# Fitting a minibinder to an Aeromonas DUF3283 protein

The surface covered here is a mostly helical face of a DUF3283 family protein from Aeromonas, where tryptophan, tyrosine and aliphatic side chains lie among charged ones. An 80-residue minibinder rests its first and third helices against it. All structures and binding outcomes below come from a model, and none has been measured.

Target sequence: MTFNLARLPEGDRQRVQLDKQAAYLVWQCRLGLASRADVAKAITQQPAEYQEYFRDRLNHYREVKGSHEQV

Starting binder: SETDELISSTFDNIDNVLDAIRELLGADDEDSKKIVEKVKKKAKKKVVKFVKKNPSKEELAKFLKKLLDEAIDEVLEKIQ

Computed backbone of the complex, before any changes:
Amino acid sequence: MTFNLARLPEGDRQRVQLDKQAAYLVWQCRLGLASRADVAKAITQQPAEYQEYFRDRLNHYREVKGSHEQV
Amino acid sequence: SETDELISSTFDNIDNVLDAIRELLGADDEDSKKIVEKVKKKAKKKVVKFVKKNPSKEELAKFLKKLLDEAIDEVLEKIQ
Repeated sequence: MTFNLARLPEGDRQRVQLDKQAAYLVWQCRLGLASRADVAKAITQQPAEYQEYFRDRLNHYREVKGSHEQV
Repeated sequence: SETDELISSTFDNIDNVLDAIRELLGADDEDSKKIVEKVKKKAKKKVVKFVKKNPSKEELAKFLKKLLDEAIDEVLEKIQ
């Protein structure tokens, strides 16, 4: 095990939270509990350095399970 | 049925999130995969028990949010 894994809590913790938020938001959209506007807002609320990651995870969760969102 | 679709969608959400977290951590070994599968199974049992209470979609969403937090924390703790 490398010492680099011990430095992951800040960056990896943030990416973990963004993955959770993206999956949860896509799931809410499927159930009609959130809208395309809520998705757009969530993206712009992320720090600039994480917006591309968050957008990628949203696309990922939209593609798994056969879910298809019109966004 | 609508209930079965809701359960299936919730199970898929749990599976997808926990698999993504394992992959983010680079934990591709068999022991890490077994840990994640055990956490998935535990979380899904909680979903089944909760859905038997006939929750609204909003109640399920709130429950799932807390459940995901707990499941992710368990994966992070056990893989490290």

Each step applies mutations to the working design, the best binder so far, and they carry forward only if the prediction improves.

## Helix 1 and its partner, helix 3

The binder's Asn13 touches the target's Trp27, Asn16 its Tyr61 and Val64, Val17 its Ala23, and Ala61 its Tyr24 and Trp27. With Asn13 to Phe, Asn16 to Phe, Val17 to Leu and Ala61 to Val, does binding match, exceed or fall short of the start? It is predicted to fall short. Phe13 reaches target Val26 and Arg30, and Phe16 adds target His60, so a wider footprint need not mean a better fit.

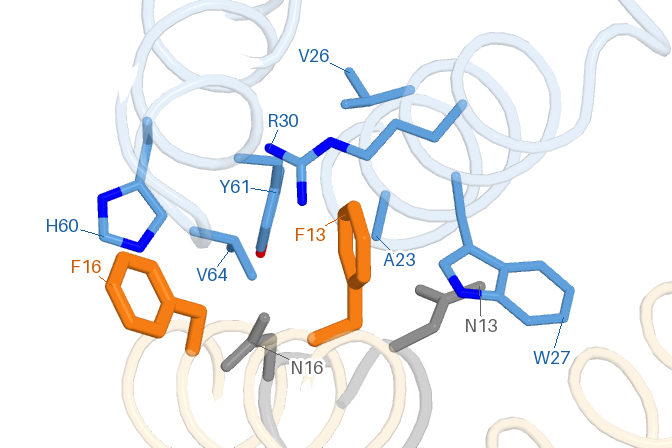
Asn13 to Phe and Asn16 to Phe, old side chains gray and new ones orange, near target Trp27, His60 and Tyr61 in blue. Each close-up shows one of several predicted models, with close polar atoms joined by dashes; a bond that most other predictions lack is treated as absent in the text.

Binder Val17 meets the target's Ala23, Leu24 its Arg15 and Val16, and Ile72 its Lys20, while Leu68 grazes its Tyr24. Would Val17 to Thr, Leu24 to Tyr, Leu68 to Ala and Ile72 to Val be a gain or a loss? A large predicted loss. The binder can no longer be placed reliably, perhaps because its hydrophobic face is thinner.

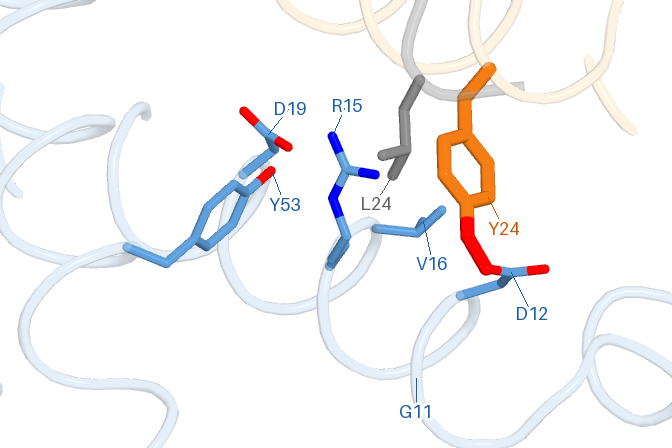
Leu24 to Tyr beside target Asp12, Arg15 and Val16.

On helix 3, Leu60 rests against target Trp27, and Asp69 forms a salt bridge with target Lys20. How would Leu60 to Ile and Asp69 to Trp change the interaction? They are predicted to weaken it greatly. No dependable arrangement emerges, though losing the charge pair is a plausible cause.

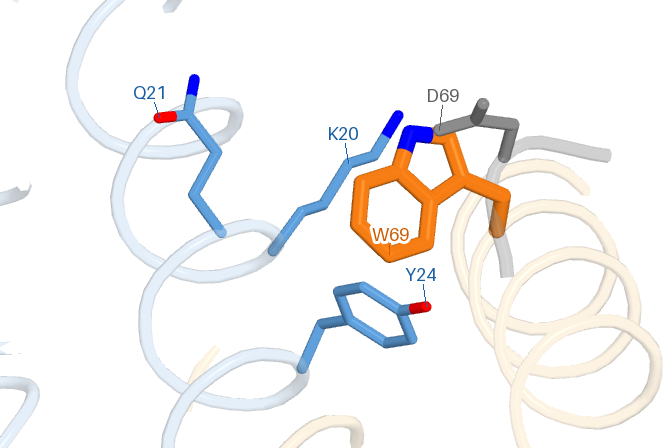
Asp69 to Trp near target Lys20, Gln21 and Tyr24.

Binder Ser9 skims the target's Trp27 and Arg30, Glu58 meets its Leu33, Asn16 its Tyr61, and Ala61 its Tyr24. Does a variant with Ser9 to Trp, Asn16 to Ile, Glu58 to Ile and Ala61 to Ser match, beat or trail the working design? Its predicted binding trails far behind. Trp9 settles against target Trp27 and Arg30, but the binder shifts and Asp69 stops resting on target Lys20. No mutation can be blamed alone.

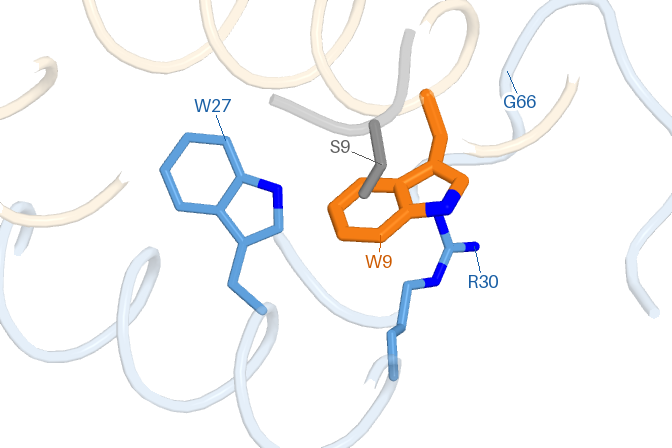
Ser9 to Trp beside target Trp27 and Arg30.

Binder Asp4 has no lasting contact, while Asn13 touches the target's Trp27, Asn16 its Tyr61 and Val64, and Leu24 its Arg15 and Val16. Would Asp4 to Glu, Asn13 to Ala, Asn16 to Ala and Leu24 to Ile be a gain or a loss? A predicted gain, and all four enter the working design. The alanines keep the old contacts, and Ile24 adds target Asp12. Alanine favors helices and buries no polar amide, which may contribute.

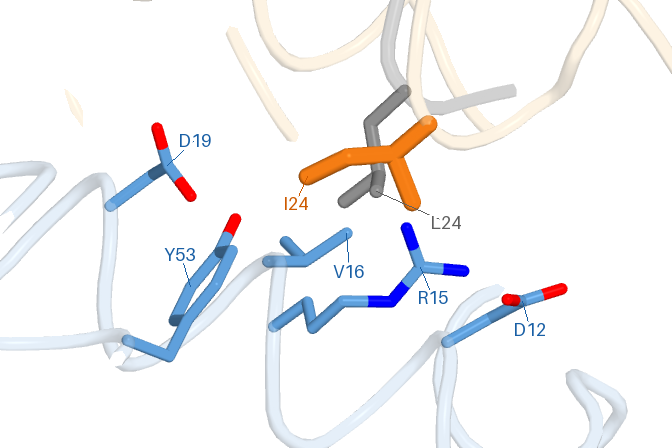
Leu24 to Ile among target Asp12, Arg15 and Val16.

## Around the target's Tyr24 and Val16

Binder Lys65, on helix 3, lies against target Tyr24. How would Lys65 to Arg change the interaction? The model expects it to weaken. Arginine still meets the ring, while binder Lys57 loses target Leu33. The local contacts offer no clear explanation.

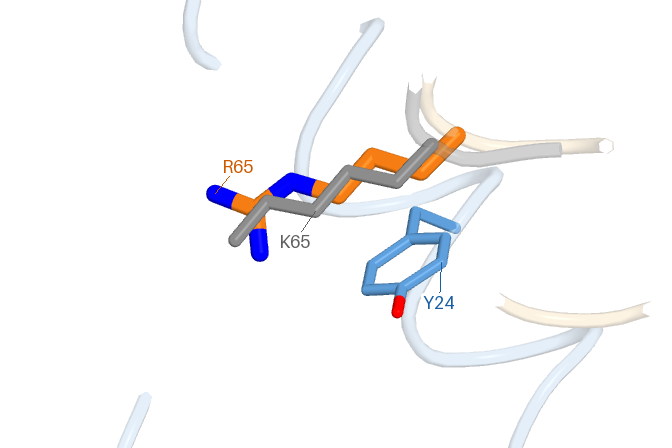
Binder Lys65 to Arg beside target Tyr24.

Binder Ile21 touches target Val16, and Leu76 now touches target Leu5. With Ile21 to Thr and Leu76 to Phe, does binding hold, rise or fall? It is predicted to hold about level, so neither is kept. Thr21 retains its partner and Phe76 meets target Leu8 and Val16, suggesting either tolerance or effects that cancel.

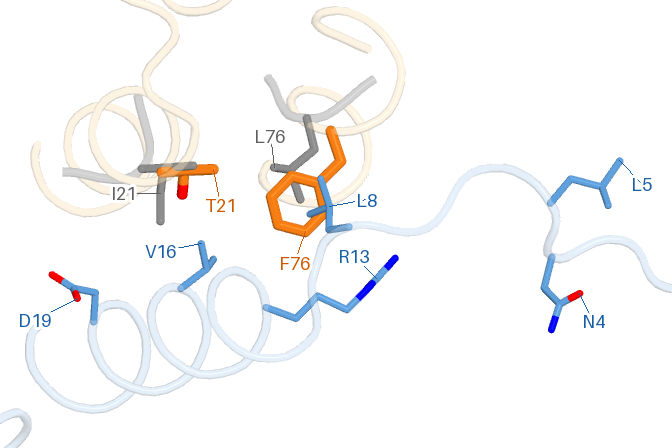
Leu76 to Phe and Ile21 to Thr near target Leu5, Leu8 and Val16.

Back at the contact with target Tyr24, would binder Lys65 to Tyr be a gain or a loss? Neither, by prediction, and lysine stays. The tyrosine keeps that contact and hydrogen-bonds to target Lys20, but contacts lost at target Phe3, Leu5 and Leu8 may offset this.

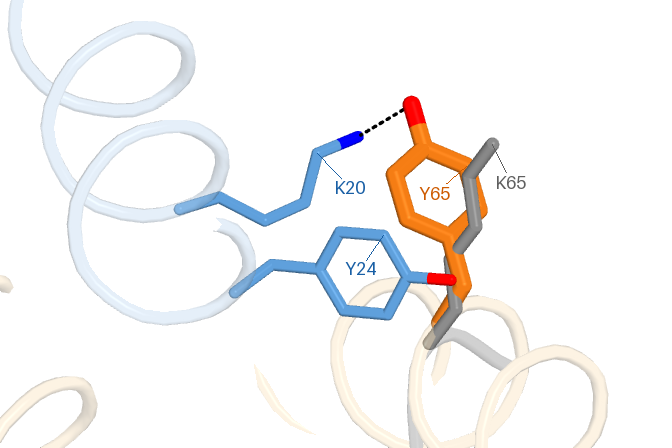
Binder Lys65 to Tyr with target Lys20 and Tyr24.

Binder Ala13 sits on the target's Trp27, and Ile24 on its Asp12, Arg15 and Val16. How would Ala13 to Lys and Ile24 to Val change the interaction? They would weaken it, the model predicts. Lys13 brings positive charge near target Arg30, and the shorter Val24 lets go of target Val16. Either could be costly.

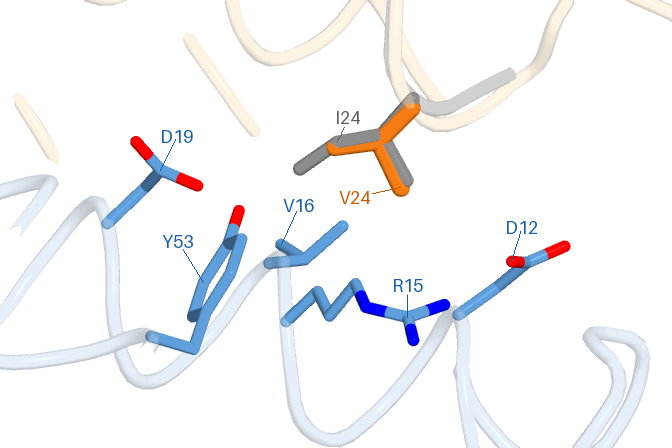
Ile24 to Val near target Asp12, Arg15 and Val16.

Binder Val17 touches the target's Ala23, and Lys65 its Tyr24. Do Val17 to Leu and Lys65 to Val match, exceed or fall short of the working design? Predicted binding exceeds it, and both carry forward. Leu17 spans target Asp19, Lys20 and Ala23, while Val65 stays on target Tyr24. Leucine may fill the space better, although it also appeared in the unsuccessful first step and is never tested alone.

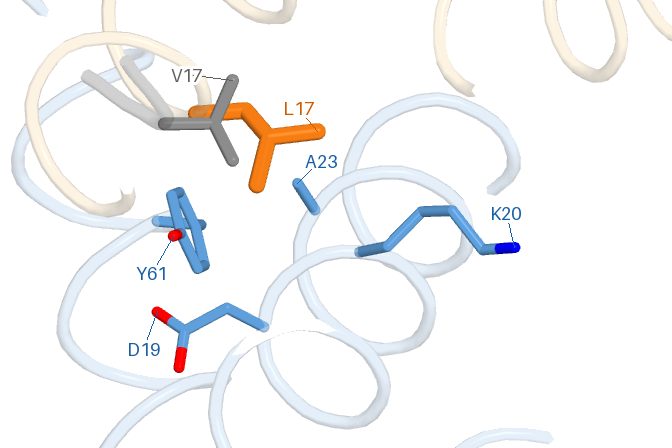
Val17 to Leu among target Asp19, Lys20 and Ala23.

## Toward the two ends of the target chain

On helix 1, the binder's Asp12 forms a salt bridge with the target's Lys65. Would Asp12 to Leu be a gain or a loss? A predicted gain, which joins the working design. Leu12 lies against target Val64 and Lys65, and distant binder Asp73 gains a hydrogen bond to the backbone of target Asn4. Nonpolar contact here is probably worth more than a salt bridge that competes with water.

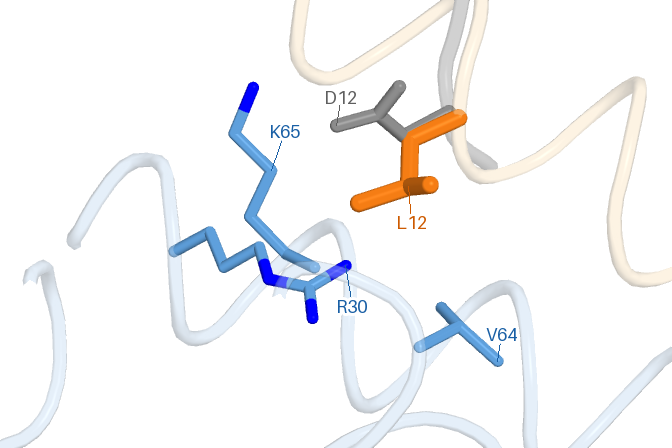
Binder Asp12 to Leu beside target Val64 and Lys65.

Binder Leu17 spans the target's Asp19, Lys20 and Ala23, Asp69 pairs with its Lys20, Asp73 hydrogen-bonds to its Thr2 and Asn4, and Leu76 meets its Asn4, Leu5 and Leu8. How would Leu17 to Phe, Asp69 to Pro, Asp73 to Leu and Leu76 to Glu change the interaction? They sharply weaken the modelled binding. The binder sits differently, with Glu76 taking over target Lys20 and Leu73 lacking a steady partner. Lost hydrogen bonds and a proline within helix 3 are likely contributors.

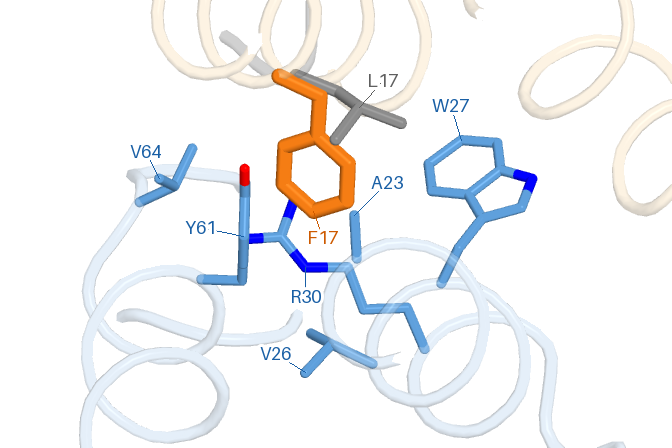
Leu17 to Phe near target Ala23, Arg30 and Tyr61, with the old binder laid onto the new pose.

## Helix 3 along the target's Trp27 and Lys20

Binder Leu64 leans on target Trp27. Does Leu64 to Val match, beat or trail the working design? It roughly matches it in predicted binding, so leucine stays. The valine touches both target Tyr24 and Trp27, suggesting that a smaller hydrophobic residue suffices.

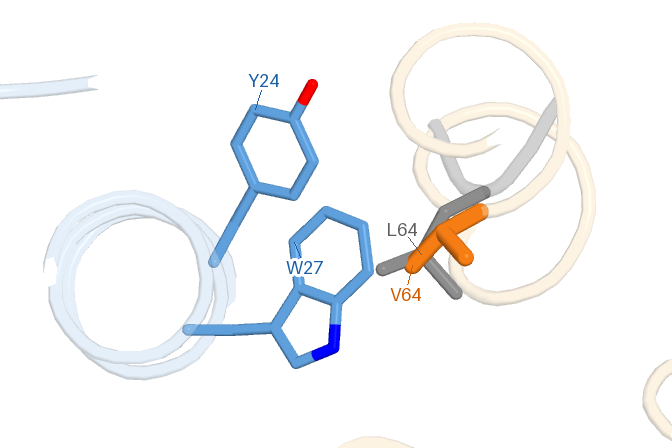
Leu64 to Val beside target Tyr24 and Trp27.

Binder Leu25 grazes the target's Leu8, and Ile72 rests on its Lys20. Would Leu25 to Met and Ile72 to Tyr be a gain or a loss? A large computed loss. Met25 remains marginal, while Tyr72 meets target Val16 and hydrogen-bonds to target Gln17. Binder Asp73 loses a backbone hydrogen bond to target Asn4, so the bulky ring may be disturbing its neighbors.

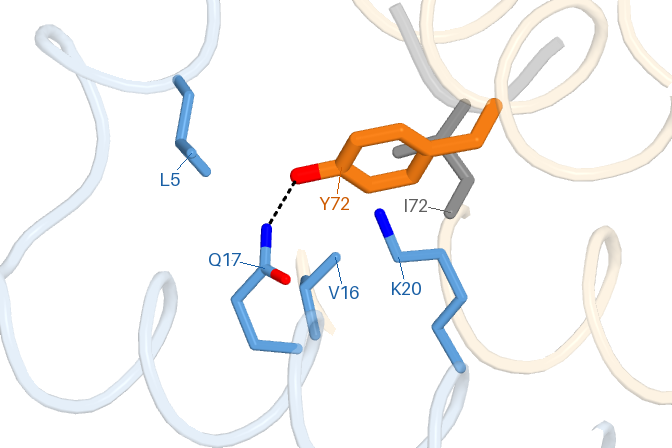
Ile72 to Tyr among target Val16, Gln17 and Lys20.

## Along helix 1

Binder Leu6 touches target Leu31. How would Leu6 to Gly change the interaction? The model expects little change, and leucine is retained. Glycine only brushes the target, while binder Ser9 picks up target Arg30, possibly compensating.

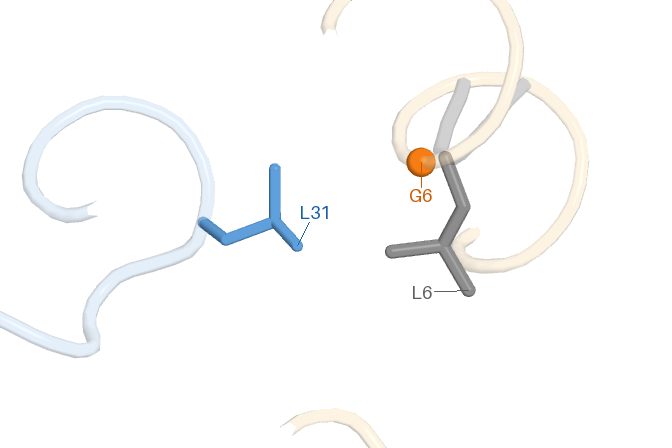
Leu6 to Gly beside target Leu31.

Binder Ser8 has no regular partner on the target. With Ser8 to Tyr, does binding hold, rise or fall? It is predicted to hold roughly steady, and serine stays. The ring merely skims target Lys65 and Glu69, probably too peripheral to help.

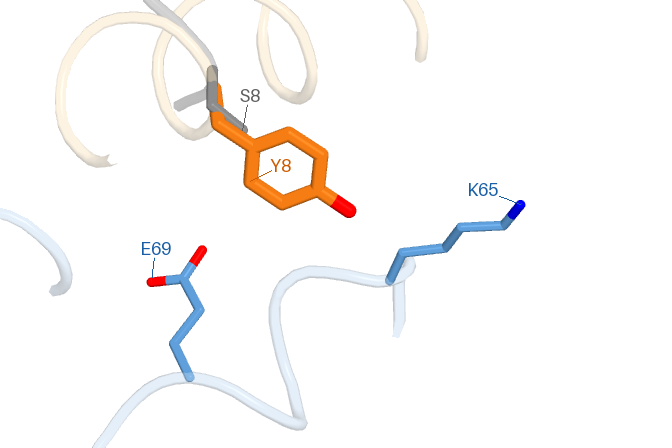
Ser8 to Tyr near target Lys65 and Glu69.

Binder Leu12 meets the target's Val64 and Lys65, Ala20 grazes its Asp19, Ile24 covers the patch around its Val16, and Val65 touches its Tyr24. Would Leu12 to Gln, Ala20 to Ile, Ile24 to Asp and Val65 to Trp be a gain or a loss? A large predicted loss. The binder shifts, and although Trp65 reaches target Lys20 and Gln21, Asp24 lands near the like-charged target Asp12. Repulsion and lost hydrophobic contact are plausible causes.

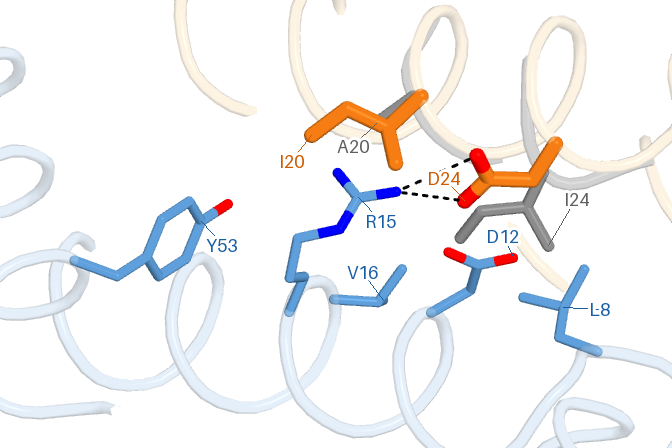
Ile24 to Asp and Ala20 to Ile near target Asp12, Val16 and Tyr53, with the old binder laid onto the new pose.

## The whole interface

The best design carries Asp4 to Glu, Asp12 to Leu, Asn13 to Ala, Asn16 to Ala, Val17 to Leu, Leu24 to Ile and Lys65 to Val. Its interface is confidently modelled, and its predicted binding is far better than the start's.

Final binder: SETEELISSTFLAIDALLDAIREILGADDEDSKKIVEKVKKKAKKKVVKFVKKNPSKEELAKFLVKLLDEAIDEVLEKIQ

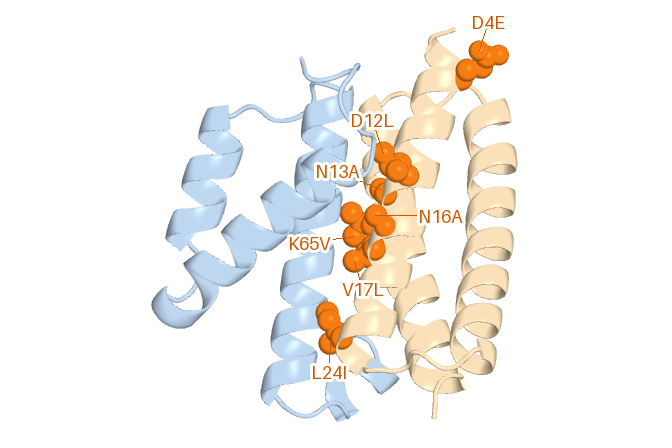
The final complex, target pale blue and binder pale orange, with side chains that differ from the start as orange spheres.

On helix 1, the predictions favor modest nonpolar side chains: leucine at 12 against the target's Val64 and Lys65, alanines at 13 and 16 against its Trp27 and Tyr61, leucine at 17 over its Ala23, and isoleucine at 24 by its Val16. Of these, only Leu12 is shown to help on its own.

On helix 3, they favor aliphatic residues at 60, 61, 64 and 65 around the target's Tyr24 and Trp27, with Ile72 against its Lys20. Polar side chains suit places with specific partners, as Asp69 has in target Lys20 and Asp73 in target Thr2 and Asn4.

Binder positions 6, 8 and 64 tolerate the substitutions tried. The predictions disfavor arginine at 65 and, judging from combined mutations, bulk at 13, 16 and 72, replacing Asp69, and like charges beside target Arg30 or Asp12.